Student: What is the target?

Tutor: It is a polymerase beta nucleotidyltransferase domain-containing protein from Candidatus Hakubella thermalkaliphila, possibly just one domain of it.

Student: Here are the sequences, the binder being an 83-residue minibinder.

Target: MIDNRKSSVDKIACILEGDTDVRLAYLFGSQATRLAYPLSDIDIAVYLKDGDRRLCLQKEEELAKELVISLGTDKIDLVILNVAGVELEHKVITTGRLLFSRDEAERIEYEEGVLLRYLDIKPYLDEYDRLLFERIKAGPKK

Starting binder: MSEEELKAFYAELREKVKKLLSKVRKKILSGEKDLESPFNEFKKFLEDQKKENSENKEKQRLIRYFMEEAKIIFAVIFRRRRQ

Co-folded model of the target and the binder:
């Protein structure tokens, strides 16, 4: 009873939900598929109110520090979705667990944007589709 | 097939995905229970395109790509409902 992963995730959700700059939060990565062992990493992704890169990096540092202090472990990986690449964003929304959402319309709109942006780049990630999609993306300037 | 025709076909399929997402968003926000009808309409559109373009291997590959992406989109939306 000393080491309860559900209690840790609940604590994380509570901490993040207390910060109004955090609009969405997800649990993702190995915690969705792994057995409950004490040293497993906890992968957290957040979507912030302000997408400015400098502010996002400052908030990332502040939140990571607060989470480490509150949970007594540095086995927490924090991702700021506003400045993440679309491939990671897509992984988070398709495989992750939503911890909270302050505004469902905002969440749906965000996730729609990720799905559309990923749709456009996925073929470049697949080797055998690359040639076909390069012809689609080639413009008169190339 | 020309690059212009291929680009236009891709743009048409992509526009249908945007319309699918917009319809689903409106249904979720209005509290409607039927989220599957927009996906069924999109799948039927893709099936019709598959028949209409049966001899065009490049269009067939694009149609297959969009069919797979629609499955992923549906899975994301279905998970939203359970949360």
């Amino acid at each position: 009873m000393i080491d309860n992963r559900k209690s840790s995730v609940d604590k994380i959700a509570c901490i993040l939900e207390g910060d109004t700059d955090v609009r969405l939060a997800y649990l993702f990565g190995s915690q969705a598929t792994r057995l409950a062992y004490p040293l497993s990493d906890i992968d957290i992704a957040v979507y912030l109110k302000d997408g400015d890169r400098r502010l996002c990096l400052q908030k990332e540092e502040e939140l990571a520090k607060e989470l480490v202090i509150s949970l007594g472990t540095d086995k927490i990986d924090l991702v700021i979705l506003n400045v993440a690449g679309v491939e990671l964003e897509h992984k988070v929304i398709t495989t992750g667990r939503l911890l909270f959402s302050r505004d469902e319309a905002e969440r749906i709109e965000y996730e729609e944007g990720v799905l559309l942006r990923y749709l456009d780049i996925k073929p470049y990630l697949d080797e055998y589709d690359r040639l076909l999609f390069e012809r689609i993306k080639a413009g008169p300037k190339k | 097939m020309s690059e212009e025709e291929l680009k236009a076909f891709y743009a048409e399929l992509r526009e249908k995905v945007k319309k699918l997402l917009s319809k689903v968003r409106k249904k979720i926000l209005s509290g409607e229970k039927d989220l599957e009808s927009p996906f069924n309409e999109f799948k039927k559109f893709l099936e019709d395109q598959k028949k209409e373009n049966s001899e065009n291997k490049e269009k067939q590959r694009l149609i297959r790509y969009f069919m797979e992406e629609a499955k992923i989109i549906f899975a994301v939306i279905f998970r939203r409902r359970r949360q």

Where do they meet?

Tutor: The site is mostly helical. Binder helices 1 and 3 lie against a target surface with nonpolar I108, L115, L116 and L119 and acidic E111, E112 and D120, and the starting contacts extend from around T94 to around I136. All structures and outcomes here come from computational prediction, not from laboratory measurement.

Student: Each design is compared with the best so far, the template, beginning with the starting binder. What does Q83Y do?

Tutor: Predicted affinity is about the same. Q83, the binder's terminal residue, only grazes target L98. Tyrosine rests against target E104 instead, and binder R80 gains contact with target Y26. A chain end is often mobile, which may limit what these contacts are worth. The template stays.

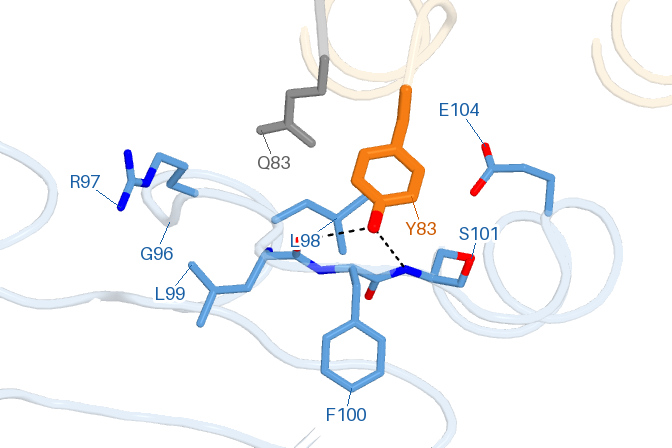
Q83Y near target L98 and E104, with the old side chain in gray, the new one in orange and target residues in blue. Each close-up shows one of several predicted models, with close polar atoms joined by dashes; a bond that most other predictions lack is treated as absent in the text.

Student: What about R61M, in helix 3?

Tutor: It is predicted to be tolerated, with no gain, so it is not kept. R61 lies against target Y128 and L132 and forms a salt bridge with D129. Methionine touches the same residues without the charge, while binder E69 loses its packing against target K122. The bridge to D129 appears dispensable.

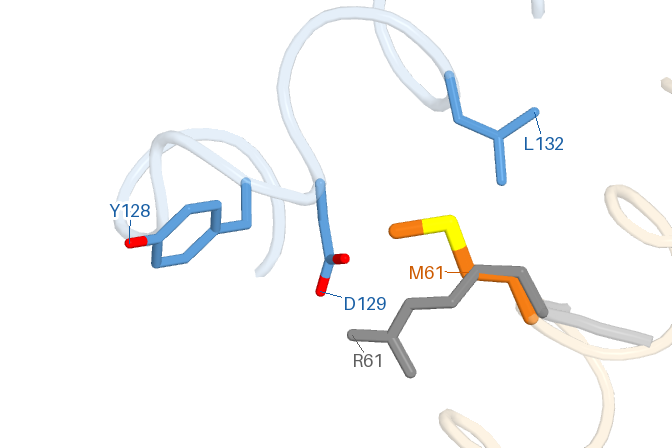
R61M beside target Y128, D129 and L132.

Student: And K43Y, in helix 2?

Tutor: Predicted affinity increases, and K43Y enters the template. Neither lysine nor tyrosine makes lasting contact with the target, and binder R79 even loses a hydrogen bond to the backbone of target T94. The contacts don't explain the gain, though an effect on the binder's own fold is possible.

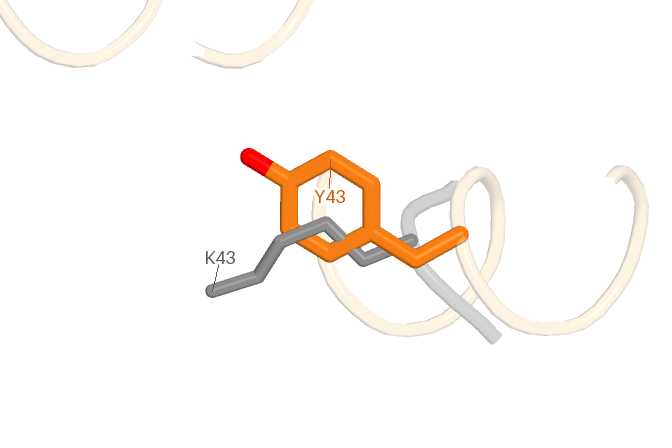
K43Y, with no target residue close enough to draw.

Student: How does K18V/R25M fare?

Tutor: It is predicted to be severely damaging and is dropped. In the template's helix 1, K18 rests on target L116, while R25 lies against target I108 and E112 and pairs with the charge of E112. The mutant has no reliably predicted placement, so its contacts can't be read. Losing that salt bridge is a plausible cause, but this design cannot separate the two mutations.

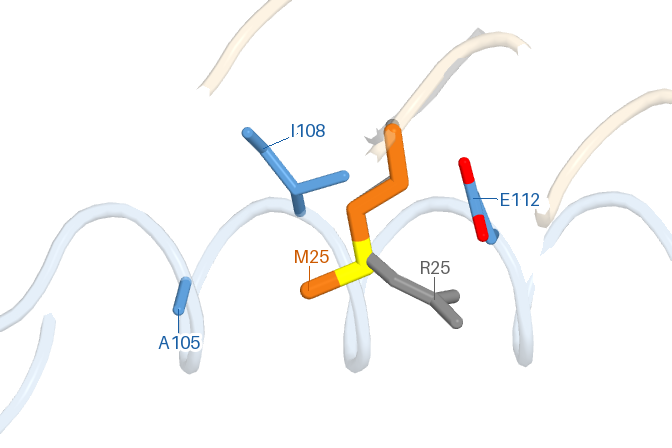
R25M with target A105, I108 and E112.

Student: What happens with K7H?

Tutor: Predicted affinity hardly moves. Near the start of helix 1, K7 touches target I136, whereas histidine meets G139 and P140. Binder E3 gains a salt bridge with target R135, and binder R79 a hydrogen bond to the backbone of target I93. These rearrangements bring no net benefit, and the template is unchanged.

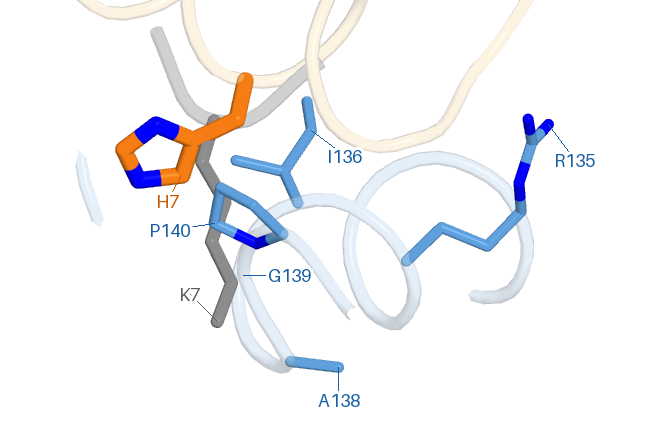
K7H near target R135, I136, G139 and P140.

Student: What about R25Q?

Tutor: This mutation is predicted to impair binding. Glutamine still touches target I108 but loses both the packing and the salt bridge with E112. Binder R14 gains contact with target L116, and binder R79 regains its bond to the T94 backbone, without making up the difference. A shorter, neutral side chain apparently cannot replace arginine beside this glutamate, so R25 stays.

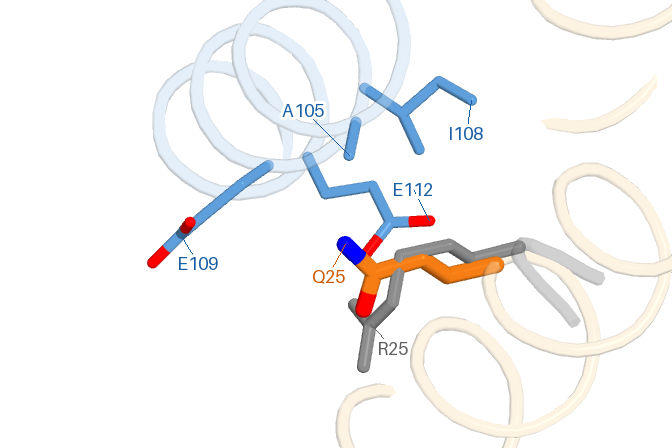
R25Q with target I108, E109 and E112.

Student: And E69Q/F74Q, both in helix 3?

Tutor: The pair is predicted to be advantageous and joins K43Y in the template. E69 touches target L119 and forms a salt bridge with K122; Q69 keeps only the L119 contact. Position 74 has no persistent target contact with either residue. Binder R79 recovers its hydrogen bond to the backbone of target T94.

Student: Why might giving up a salt bridge help?

Tutor: Exposed salt bridges often contribute little, and a neutral amide may sit more comfortably beside a leucine than a carboxylate does. But F74Q could be acting through the binder's fold, so neither mutation can take the credit alone.

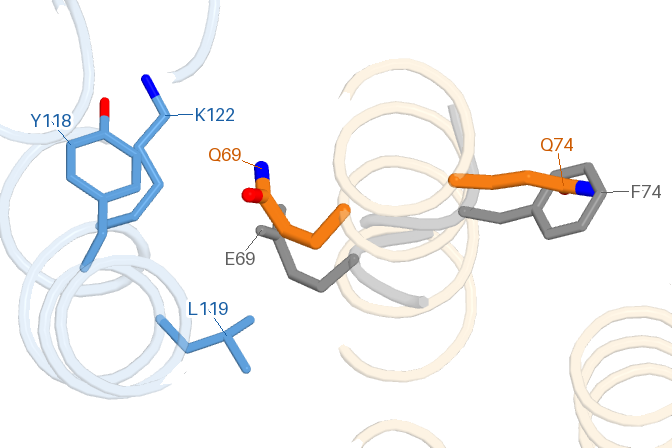
E69Q/F74Q with target Y118, L119 and K122.

Student: What does K18A/I73M do?

Tutor: Predicted affinity stays level, and the template stands. Alanine only brushes target E112 and L116, where K18 rested against L116. In helix 3, methionine keeps the contact of I73 with target L115 and also reaches L119. Elsewhere, binder R14 and R61 gain contact with target L116 and L132 respectively, while binder V17 loses L119. Gains and losses may cancel, or both mutations may be neutral.

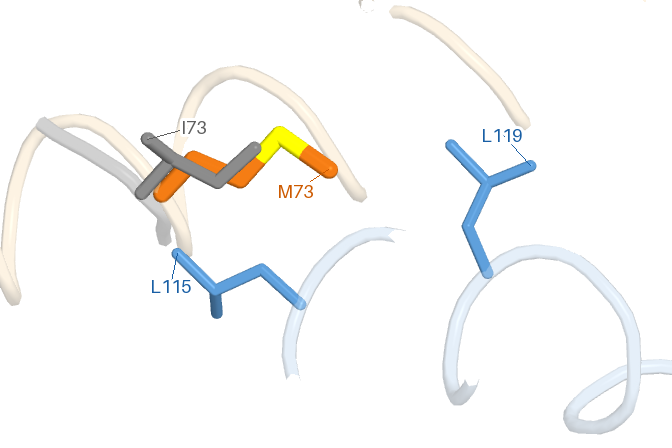
I73M beside target L115 and L119.

Student: How about R25H?

Tutor: Predicted affinity is much lower, so it is discarded. Histidine touches target I108 and E109 but no longer engages E112. Binder R79 also loses a hydrogen bond to the backbone of target G96, though binder Y10 gains contact with target F133. Histidine is shorter than arginine and mostly uncharged at neutral pH. As with glutamine, the result suggests that this spot needs both reach and positive charge.

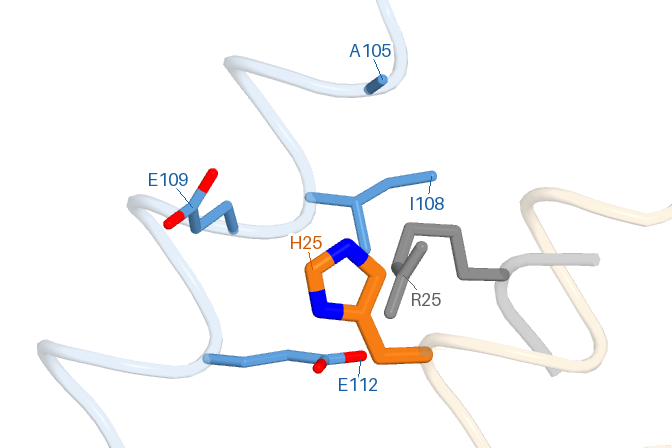
R25H with target I108, E109 and E112.

Student: What about L35V, in a binder loop?

Tutor: The prediction shows essentially no change in binding. Neither side chain holds a contact with the target, so trimming this nonpolar residue removes nothing from the interface. Binder R80 picks up target Y26, to no evident benefit. The template keeps L35.

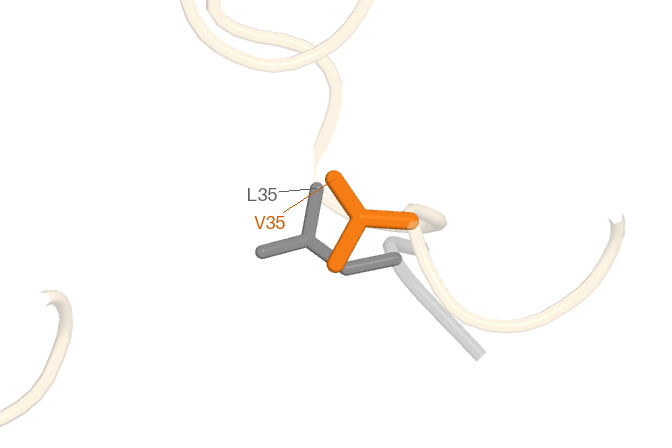
L35V, with no target residue within drawing range.

Student: And Y65K?

Tutor: Predicted affinity decreases. From helix 3, Y65 lies against target L119, K122 and P123 and hydrogen-bonds to the backbone of L119. Lysine gives these up, touching target L125 and forming a salt bridge with D129 instead. A flexible chain with a new charge pair seems a poor trade for a broad ring whose hydroxyl meets the backbone. Y65 stays.

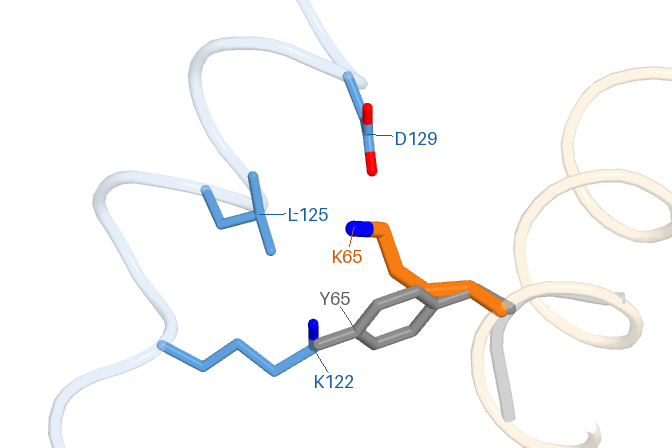
Y65K with target K122, L125 and D129, the old binder overlaid on the new pose.

Student: What comes of K27L?

Tutor: It is predicted to be tolerated but offers no advantage and is left out. Although position 27 is in helix 1, neither lysine nor leucine settles against the target. Extra nonpolar surface presumably has nothing there to bury itself against.

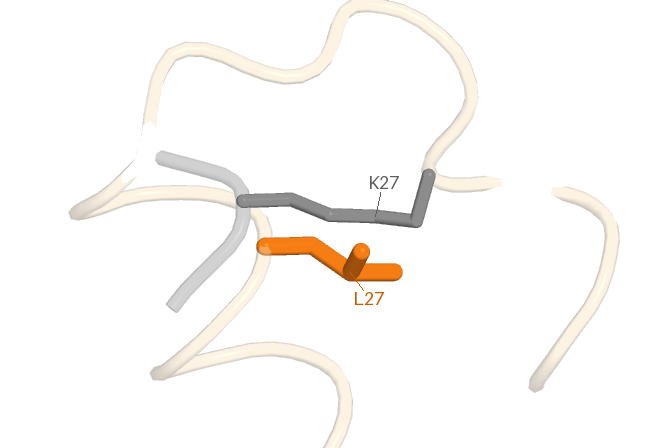
K27L, with no target residue near enough to show.

Student: What does R80N/Q83M do?

Tutor: Predicted affinity is lower, and neither mutation is kept. In the template, R80 of helix 3 hydrogen-bonds to the backbone of target I93 and G96, lies against L98 and R107, and forms a salt bridge with E111. Asparagine makes only a hydrogen bond to E111. At the terminus, Q83 touches target L98, while methionine finds no stable partner. The shrunken network at position 80 is a likely cause, but Q83M may contribute.

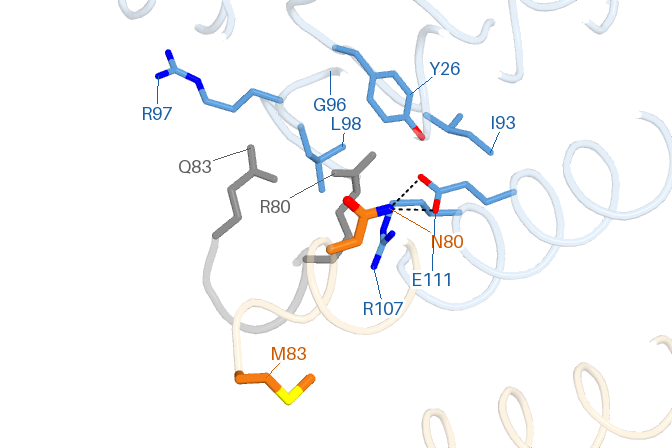
R80N/Q83M with target I93, G96, L98, R107 and E111.

Student: And K18V by itself?

Tutor: It is predicted to improve binding and becomes part of the template. Valine rests against target L116, just as lysine did, so the contacts alone don't explain the gain. A compact nonpolar side chain may suit that leucine better than a long charged one. Alanine, in K18A/I73M, may have been too small to give the same benefit.

Student: How does that square with K18V/R25M?

Tutor: It points to R25M as the likely source of that predicted damage, in line with R25Q and R25H, although the template has changed since then. A useful mutation can be hidden by its partner.

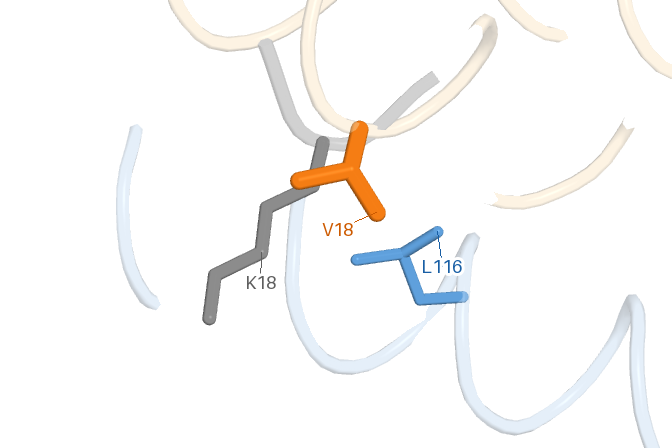
K18V beside target L116.

Student: What about E58F, in helix 3?

Tutor: Predicted affinity is little changed. In the starting binder, E58 touched target L132 and paired with R135, but in this template it has no regular target contact. Phenylalanine makes none either, so this edge of the interface seems to matter little by now. The mutation is not adopted.

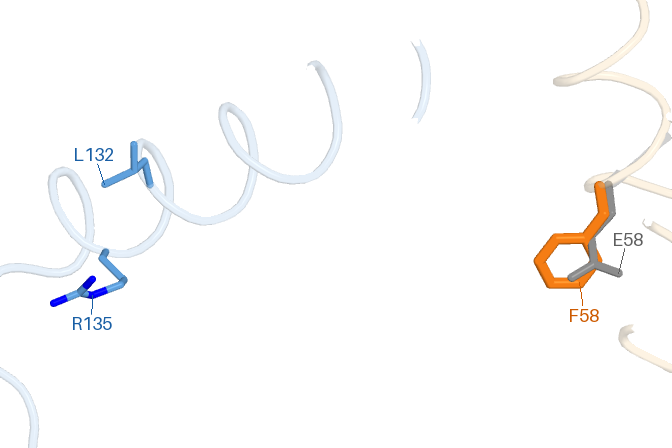
E58F with target L132 and R135.

Student: How does R80Q fare?

Tutor: It is predicted to be damaging, so arginine stays. Glutamine preserves the hydrogen bond to the backbone of target I93 but loses the packing against L98 and R107 and the salt bridge with E111. It does remove a positive charge from beside target R107, yet that relief seems to be worth less than arginine's contacts. This also supports the reading of R80N/Q83M.

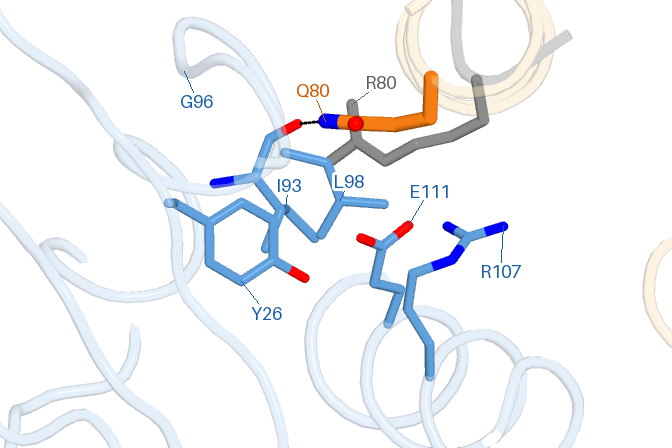
R80Q with target I93, L98, R107 and E111.

Student: And K7Q/R80Q?

Tutor: Predicted affinity decreases sharply, and the template holds. Q80 again keeps only the bond to the backbone of target I93. The drop exceeds that of R80Q alone, suggesting that K7Q adds a cost in this combination. Neither K7 nor Q7 has a consistent target contact here, so the contacts leave the extra loss unexplained.

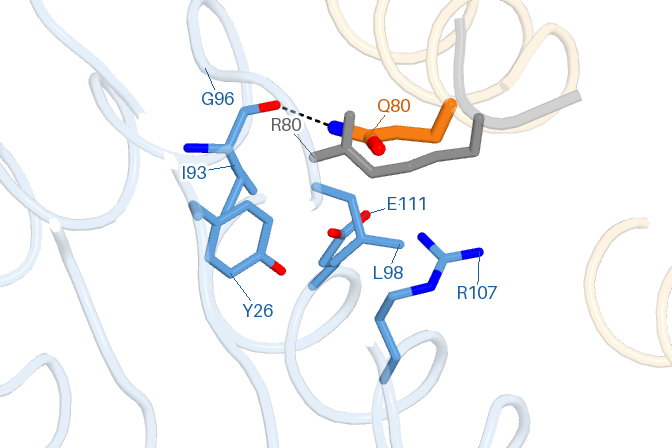
R80Q, from K7Q/R80Q, with target I93, L98, R107 and E111.

Student: Which design is best overall?

Tutor: The one carrying K18V/K43Y/E69Q/F74Q. Its predicted affinity is far higher than that of the starting binder, and its interface is modelled with confidence.

Final binder: MSEEELKAFYAELREKVVKLLSKVRKKILSGEKDLESPFNEFYKFLEDQKKENSENKEKQRLIRYFMEQAKIIQAVIFRRRRQ

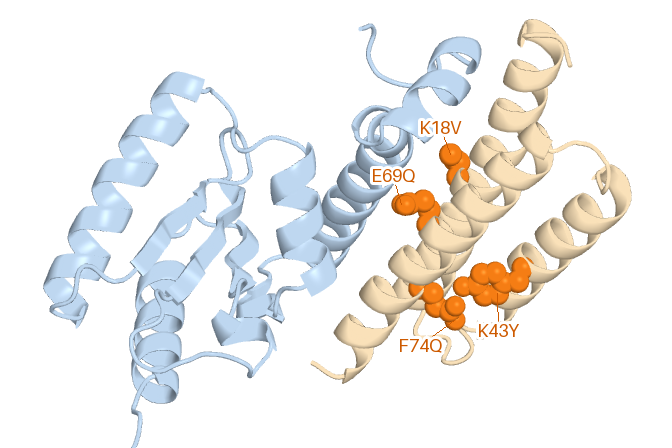
The whole final complex, with the target in pale blue, the binder in pale orange and side chains that differ from the start as orange spheres.

Student: So what does this target want from a binder?

Tutor: The predictions favor long, positive side chains at binder positions 25 and 80, where arginines pair with target E112 and E111 while packing against neighboring residues. At binder position 65 they favor tyrosine over lysine, lying across target L119, K122 and P123 with a backbone hydrogen bond. They prefer valine to lysine at binder position 18, against target L116. They also favor Y43 away from the interface and the Q69/Q74 pair, for less certain reasons.

The model adds a nonpolar strip, with binder V17, L21, I28, L29, F66 and I73 covering target I108, L115, L116 and L119. Binder Y10 and R14 engage target D120, and binder R79 bonds to the backbone of target T94 and G96. None of these is varied on its own, so their importance is inferred from the structure.

The predictions argue against shortening or neutralizing binder R25 or R80, and against trading the ring of Y65 for a salt bridge. They show no reward for the nonpolar replacements at binder positions 27, 35, 58 and 61.